Scientist: How does this nanobody sit on its target, an ANTAR domain-containing protein?

Target: MSSARITALEAEVAGLRKALASRTVIGQATGLIAARKPCTPQQAFQLLVHISQHHNIKLHVAADRLVAAFVHSHLGRPVNPADQVLWDHVNATTANESGDSDDGLAEEVSSTSP

Starting nanobody: EVQLVESGGGVVQPGGSLRLSCAASGFTFSISGMYWYRQAAGIERELIARISPEGDTLYVDSVKGRFTISRDNSENTMYLQMNSLRAEDTGLYYCAALVRPPRTGLYDLYWGQGTLVTVSS

Here is the predicted structure of the unmutated complex.
């Protein structure tokens, strides 16, 4: 196998691994949102997209930060304040539609504060 | 509409103190998360302190122990007490609030205009 062919295959594998890692963390964040809010996984994903767009960060970065804040809180470790802002935004937004004035989430972050 | 007005910035010597205020109007302050950000020249705007509607606080490491965020829900005002100021604390300080505007229905982060803090000898 030529050196050029090995290099091309290594680049392809690296690209596939990066795409998989991004999809994995997005799925993890989507699942965490859906577990905390009365919403479908599709609605949770749309909320994640909204967070990403509003904060001007890539989707997988928003997902990674939400997962990191959750894990740190769950393990009793210090939470990065910037990551908590993303969870504050998630918790404040109604999950059934990112545009309606639905107050269905009466239990805000205070009842389960990280 | 939504308004956040910062005040209390100024020039101070290293080791000095300043107290910033953020007067809020046009939304329900008592249920909104509130934040202080700062922006130094050539640097991206950074979160420095967070306070929940319930009063739970978080700080970045660079200000922990020196800065204190607080809120007075009866006055619709958030504060930042800044002690032991250093040259690296120089920058524009922004108040931010997590608010749902009446017609859009989405919670978004809204910003004030900023107040300048200069720490210099």
């Amino acid at each position: 196998m030529s050196s050029a062919r090995i290099t091309a295959l290594e680049a392809e594998v690296a690209g596939l691994r990066k795409a998989l890692a991004s999809r994995t963390v997005i799925g993890q964040a989507t699942g965490l949102i859906a577990a905390r809010k009365p919403c479908t996984p599709q609605q949770a994903f749309q909320l994640l997209v909204h967070i990403s767009q509003h904060h001007n960060i890539k989707l997988h970065v928003a997902a990674d930060r939400l997962v990191a804040a959750f894990v740190h809180s769950h393990l009793g470790r210090p939470v990065n304040p910037a990551d908590q802002v993303l969870w504050d935004h998630v918790n404040a937004t109604t999950a059934n539609e990112s545009g309606d004035s639905d107050d269905g989430l009466a239990e805000e972050v205070s009842s389960t504060s990280p | 509409e939504v308004q956040l007005v910062e005040s209390g910035g100024g020039v101070v010597q290293p080791g000095g103190s300043l107290r910033l205020s953020c007067a809020a109007s046009g939304f329900t302050f008592s249920i909104s998360g509130m934040y202080w950000y700062r922006q130094a020249a050539g640097i991206e705007r950074e979160l420095i302190a967070r306070i929940s509607p319930e009063g739970d606080t978080l700080y970045v490491d660079s200000v922990k122990g020196r800065f204190t965020i607080s809120r007075d829900n009866s006055e619709n005002t958030m504060y930042l007490q800044m002690n032991s100021l250093r040259a690296e604390d120089t920058g524009l300080y922004y108040c931010a609030a997590l608010v749902r505007p009446p017609r859009t229905g989405l919670y978004d982060l809204y910003w004030g205009q900023g107040t300048l803090v200069t720490v210099s000898s």

Colleague: Every structure and binding verdict here comes from computation, not measurement. Numbering is sequential along each chain, with no antibody scheme.

The binder's Tyr35 in CDR1, framework Leu47, and Arg50 and Leu58 in CDR2 meet the target's helical stretch from Pro81 to Asp88. CDR3 continues along it to Thr93 and also reaches target His50 and His54.

Scientist: Binder Arg50 lies against target Gln84 and forms a salt bridge with Asp88, while Gly105 in CDR3 has no lasting contact. Can Arg50→His with Gly105→Leu out-bind the start, our reference?

Colleague: No, it is predicted to fall short, with no reliable pose. Histidine is shorter and mostly neutral, so the salt bridge may be lost, though either mutation could be responsible.

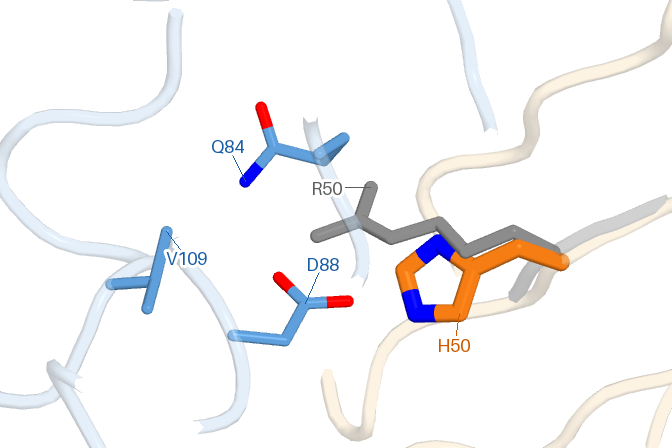
Arg50→His overlaid on the reference pose near target Gln84 and Asp88, with the old side chain gray, the new orange and target residues blue. Each close-up shows one of several predicted models, with close polar atoms joined by dashes; the description keeps to bonds found in a majority of the models.

Scientist: Imagine only Gly105→Arg, at that same unengaged position. How would affinity compare?

Colleague: Predicted affinity is higher, making this the reference. The arginine grazes target Glu97, Ser101, Asp103 and Gly104, suggesting a loose attraction to an acidic stretch.

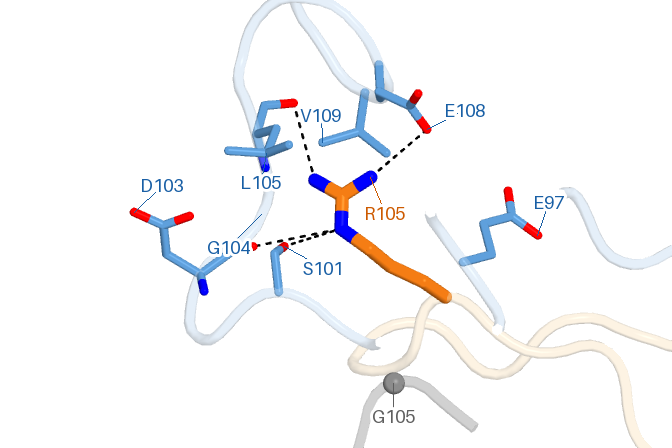
Gly105→Arg near target Glu97, Ser101 and Asp103.

Scientist: Leu109 in CDR3 rests on target His54 and makes a backbone hydrogen bond to it. Is Leu109→Phe with Arg105→Leu a help, a hindrance, or neither?

Colleague: A predicted hindrance. Phe109 meets target His55 and Val85 instead of His54, and binder Leu105 just brushes target Thr93. Leaving either His54 or the acidic stretch could explain it.

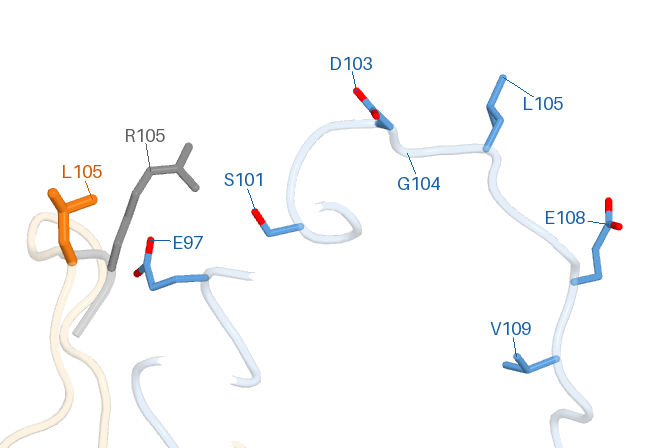
Arg105→Leu near target Glu97, Ser101 and Asp103.

Scientist: Binder Leu58 sits against target Pro81 and Gln84. Leu58→Phe, with Arg105→Lys beside the acidic stretch, would impair recognition. True?

Colleague: True, modelled recognition is greatly impaired, and no dependable pose emerges. Lysine keeps the charge, which casts suspicion on the bulkier phenylalanine without isolating it.

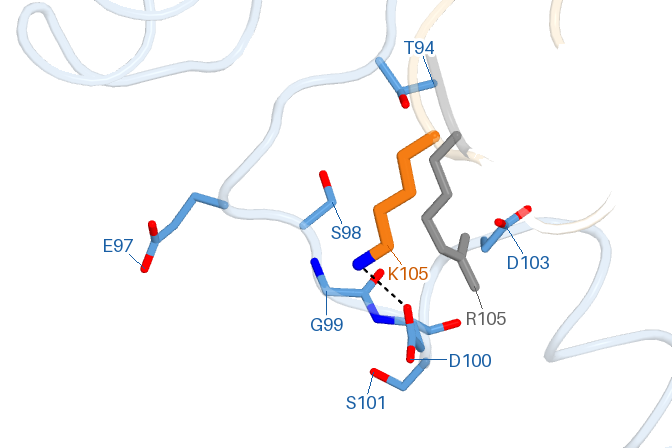
Arg105→Lys near target Glu97, Asp100 and Asp103.

Scientist: Tyr107 in CDR3 touches target Ala92 and Thr93, with a backbone hydrogen bond to His89. After Tyr107→Phe, does binding go down?

Colleague: No, predicted binding stays level, and the reference keeps tyrosine. Phenylalanine retains the backbone bond and Ala92 contact, while binder Leu106 picks up target Thr93. The hydroxyl seems dispensable.

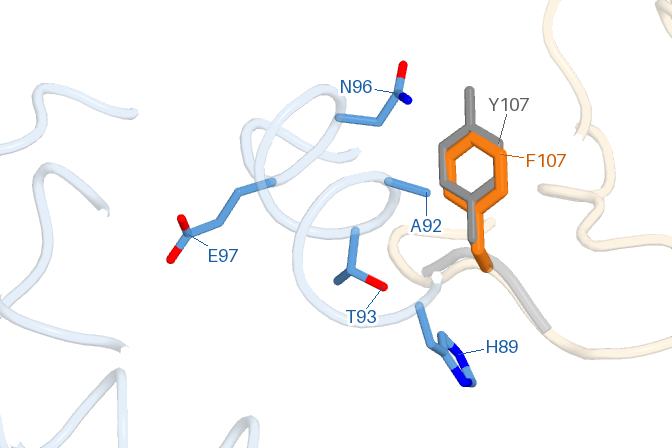
Tyr107→Phe near target His89, Ala92 and Thr93.

Scientist: Take those same binder positions, facing target Pro81 and Ala92 respectively. Can Leu58→Trp with Tyr107→Asn out-bind the reference?

Colleague: No, it is predicted to fall far short, with no convincing placement. Tryptophan may crowd the helix, but asparagine's share cannot be separated out.

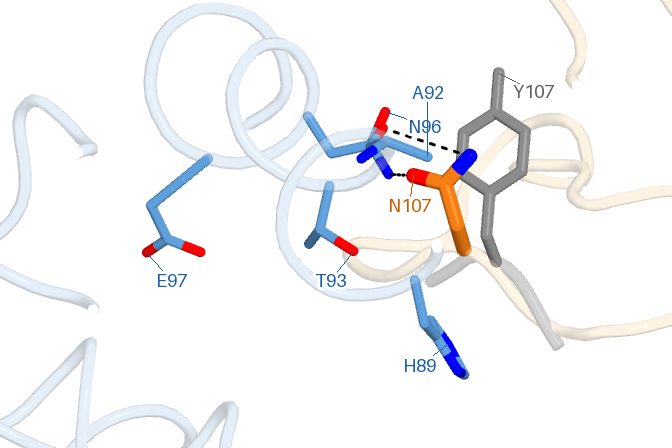
Tyr107→Asn near target His89, Ala92 and Thr93.

Scientist: In CDR3, Leu106 touches target His50, and Asp108 hydrogen-bonds to target His50 and His54. How would affinity compare with Leu106→Tyr and Asp108→His?

Colleague: Computed affinity is higher, and both mutations join the reference. Tyr106 spans target Leu47, His50 and Thr93, while His108 lies against both target histidines. Broader packing may outweigh the lost hydrogen bonds, though the credit belongs to the pair.

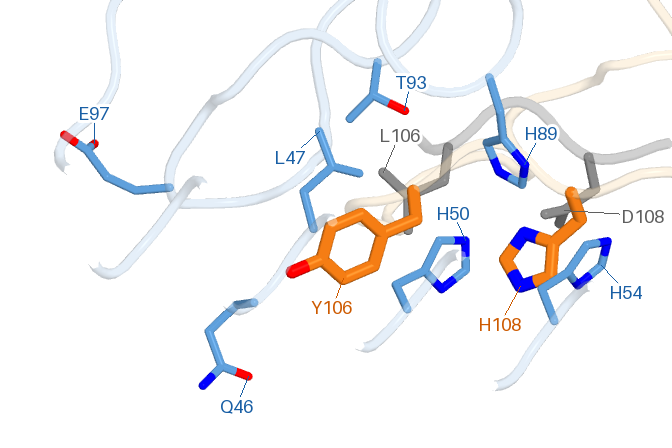
Leu106→Tyr and Asp108→His near target Leu47, His50, His54 and Thr93.

Scientist: Binder Tyr35 leans on target Val85 and Asp88, hydrogen-bonding to the latter. What is your verdict on Tyr35→Pro?

Colleague: A large hindrance to predicted binding, leaving the pose uncertain. Proline supplies neither the aromatic ring nor the hydroxyl, and may also distort the binder's strand.

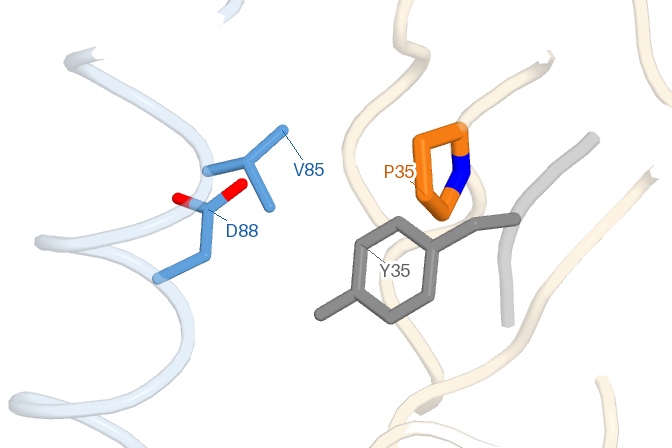
Tyr35→Pro near target Val85 and Asp88.

Scientist: Binder Tyr107 now has backbone bonds to target His50 and His89. Tyr107→Arg, with Tyr35→Trp opposite target Asp88, would impair recognition. True?

Colleague: True, and severely so in the prediction, which offers no trustworthy pose. Tryptophan may not reproduce Tyr35's hydrogen-bond geometry, although the arginine could also contribute.

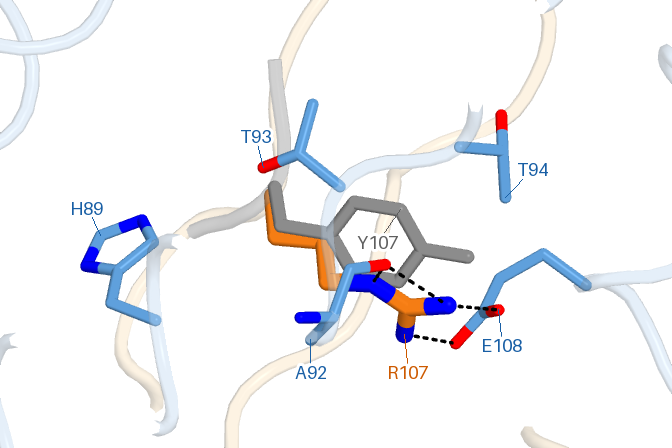
Tyr107→Arg near target His89, Ala92 and Thr93.

Scientist: Binder His108 contacts target His50 and His54. Does binding drop after His108→Glu?

Colleague: No, it is expected to stay level, so histidine remains. Glutamate touches only His54, suggesting that this position needs no ring.

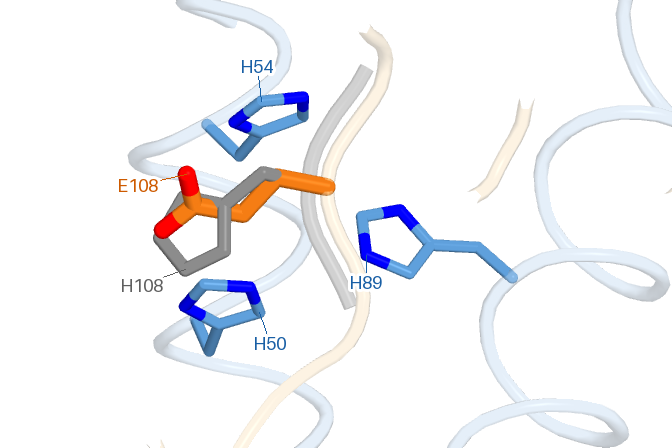
His108→Glu near target His50, His54 and His89.

Scientist: Binder Arg105 now skims the target around Thr93 and Glu97. Can Arg105→Ala out-bind the reference?

Colleague: No, the prediction is a tie, and arginine stays. Alanine only brushes target Thr93. The charge seems unnecessary in this background, and these faint contacts don't explain why arginine helps earlier.

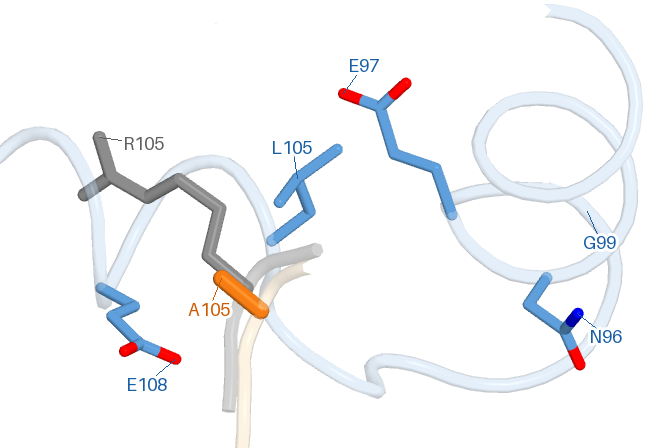
Arg105→Ala near target Asn96, Glu97 and Gly99.

Scientist: Binder Tyr106 bridges target Leu47, His50 and Thr93. Imagine Tyr106→Asn alone. How would affinity compare?

Colleague: Modelled affinity is lower than the reference's. The pose moves, and asparagine keeps only His50, probably being too short and polar to cover that surface.

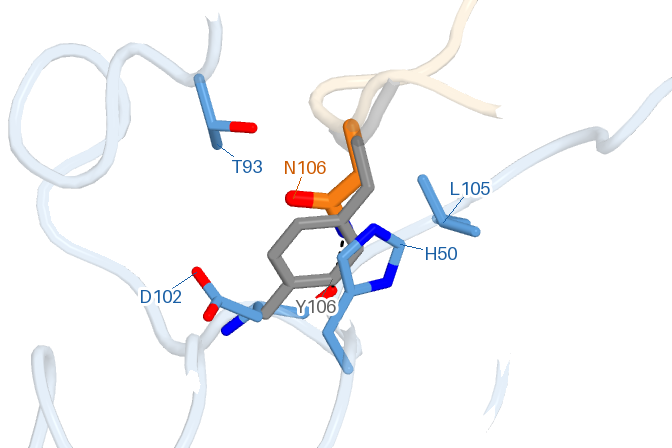
Tyr106→Asn near target His50 and Thr93, with the previous binder overlaid on the new pose.

Scientist: Arg103 in CDR3 hardly reaches target Ser98. Is Arg103→Ser, with Tyr106→Leu at that bridging position, a help or a hindrance?

Colleague: Neither, by prediction, so the reference stands. The binder shifts, its Leu106 meets target His50 and Leu105, and its His108 leaves target His50. Ser103 has no stable partner. A sizeable hydrophobic residue may suffice at binder position 106.

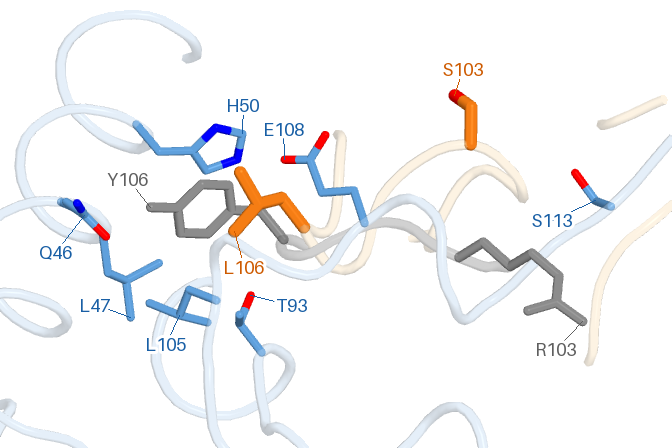
Tyr106→Leu and Arg103→Ser with target Leu47, His50, Thr93 and Leu105.

Scientist: In CDR3, Arg100 hydrogen-bonds to the backbone of target Gly99, and Leu109 holds target His54. Arg100→Thr with Leu109→Gln would impair recognition. True?

Colleague: True, predicted recognition suffers. In a shifted pose, Thr100 grazes target Ala92, and Gln109 only skims target His54, His55 and Val85. Binder Tyr107 trades packing against target Thr93 for His89, and binder His108 loses target His50. Either lost hydrogen bond could matter.

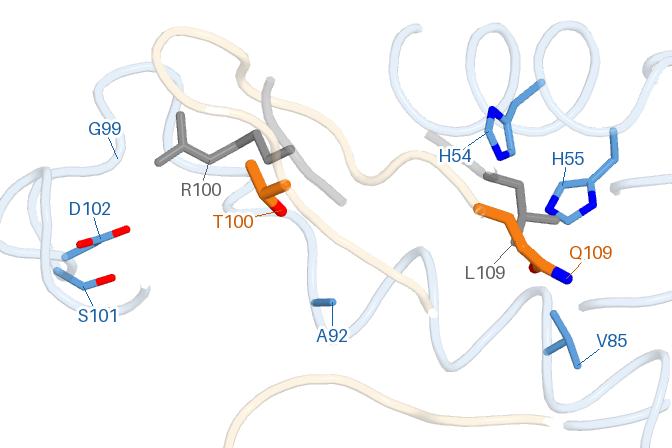
Leu109→Gln and Arg100→Thr with target His54, His55, Ala92 and Gly99.

Scientist: Leu98 in CDR3 nestles against target Asp88 and His89. Does binding go down after Leu98→Arg?

Colleague: Yes, computed binding drops sharply, with no settled pose. Despite the nearby aspartate, a long charged side chain probably fits poorly where leucine packs.

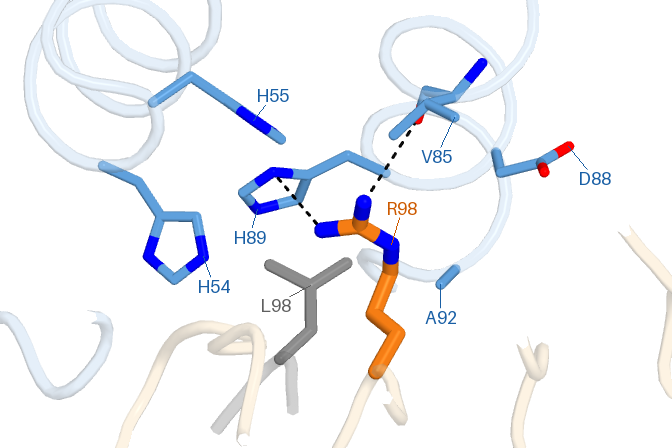
Leu98→Arg near target Asp88, His89 and Ala92.

Scientist: Binder Tyr107 still covers target Ala92 and Thr93. Can Tyr107→Ser out-bind the reference?

Colleague: Yes, it is predicted to, and it becomes the reference. Serine keeps the backbone bonds to target His50 and His89 and touches Ala92, so the ring appears unnecessary. The Thr93 contact goes, as does binder His108's with target His50, so contacts don't explain the gain.

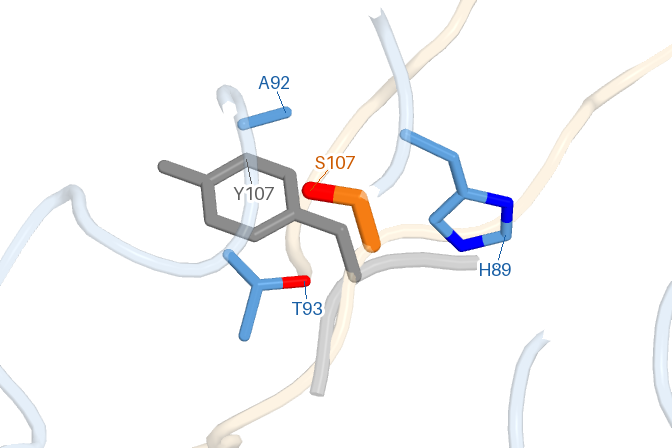
Tyr107→Ser near target His89, Ala92 and Thr93.

Scientist: Here binder Leu98 touches target Asp88, His89 and Ala92. How would affinity compare after Leu98→Lys?

Colleague: Predicted affinity is far lower, and the binder cannot be placed reliably. As with arginine, the likely cost is burying a charge.

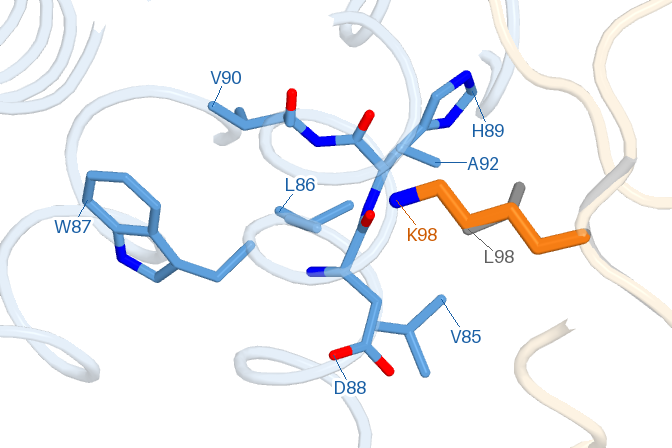
Leu98→Lys overlaid on the reference pose near target Asp88, His89 and Ala92.

Scientist: Binder Leu58 still rests on target Pro81 and Gln84. Your verdict on Leu58→Phe alone?

Colleague: A hindrance to predicted binding. The ring keeps both contacts and adds target Val79, while the pose shifts and binder Arg105 reaches target Thr94. The extra bulk may push the binder into a poorer fit despite those additions.

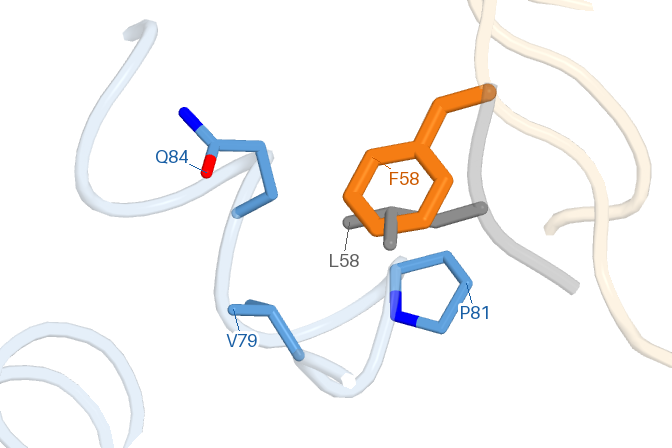
Leu58→Phe near target Val79, Pro81 and Gln84.

Scientist: Which design ranks highest overall?

Colleague: The one carrying Gly105→Arg, Leu106→Tyr, Tyr107→Ser and Asp108→His. Its predicted binding is far better than the start's, with moderate confidence in the interface.

Its sequence: EVQLVESGGGVVQPGGSLRLSCAASGFTFSISGMYWYRQAAGIERELIARISPEGDTLYVDSVKGRFTISRDNSENTMYLQMNSLRAEDTGLYYCAALVRPPRTRYSHLYWGQGTLVTVSS

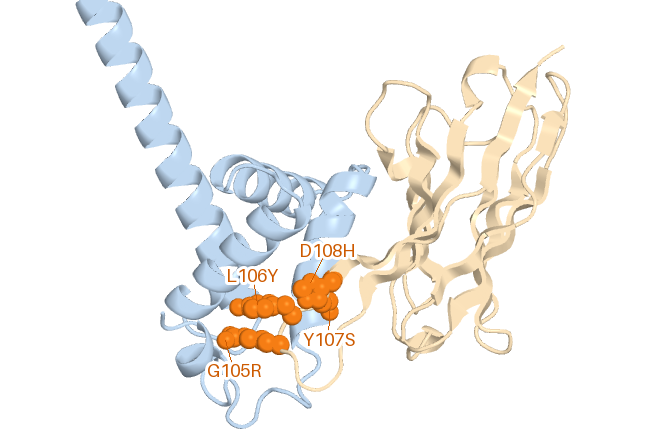
The whole final complex, with the target pale blue, the binder pale orange and side chains that differ from the start as orange spheres.

Scientist: So what does this target want from a binder?

Colleague: The predictions favor close packing along the target helix from Pro81 to Ala92, supplied by binder leucines 47, 58 and 98. Binder Tyr35 and Arg50 hold target Asp88 through a hydrogen bond and a salt bridge.

In CDR3, they favor tyrosine or perhaps leucine at 106, a small serine at 107 where the backbone does the bonding, and Leu109 against target His54. Binder position 105 accepts arginine or alanine, and 108 histidine or glutamate. Binder Arg100 and Thr104 also engage the target loop at Glu97 and Ser98, though no variant isolates their value.

The predictions argue against giving the binder a positive charge at 98, proline at 35, a bulky aromatic at 58 or a short polar residue at 106. Replacing its Arg50 or Leu109 also looks risky, although that evidence comes only from paired mutations.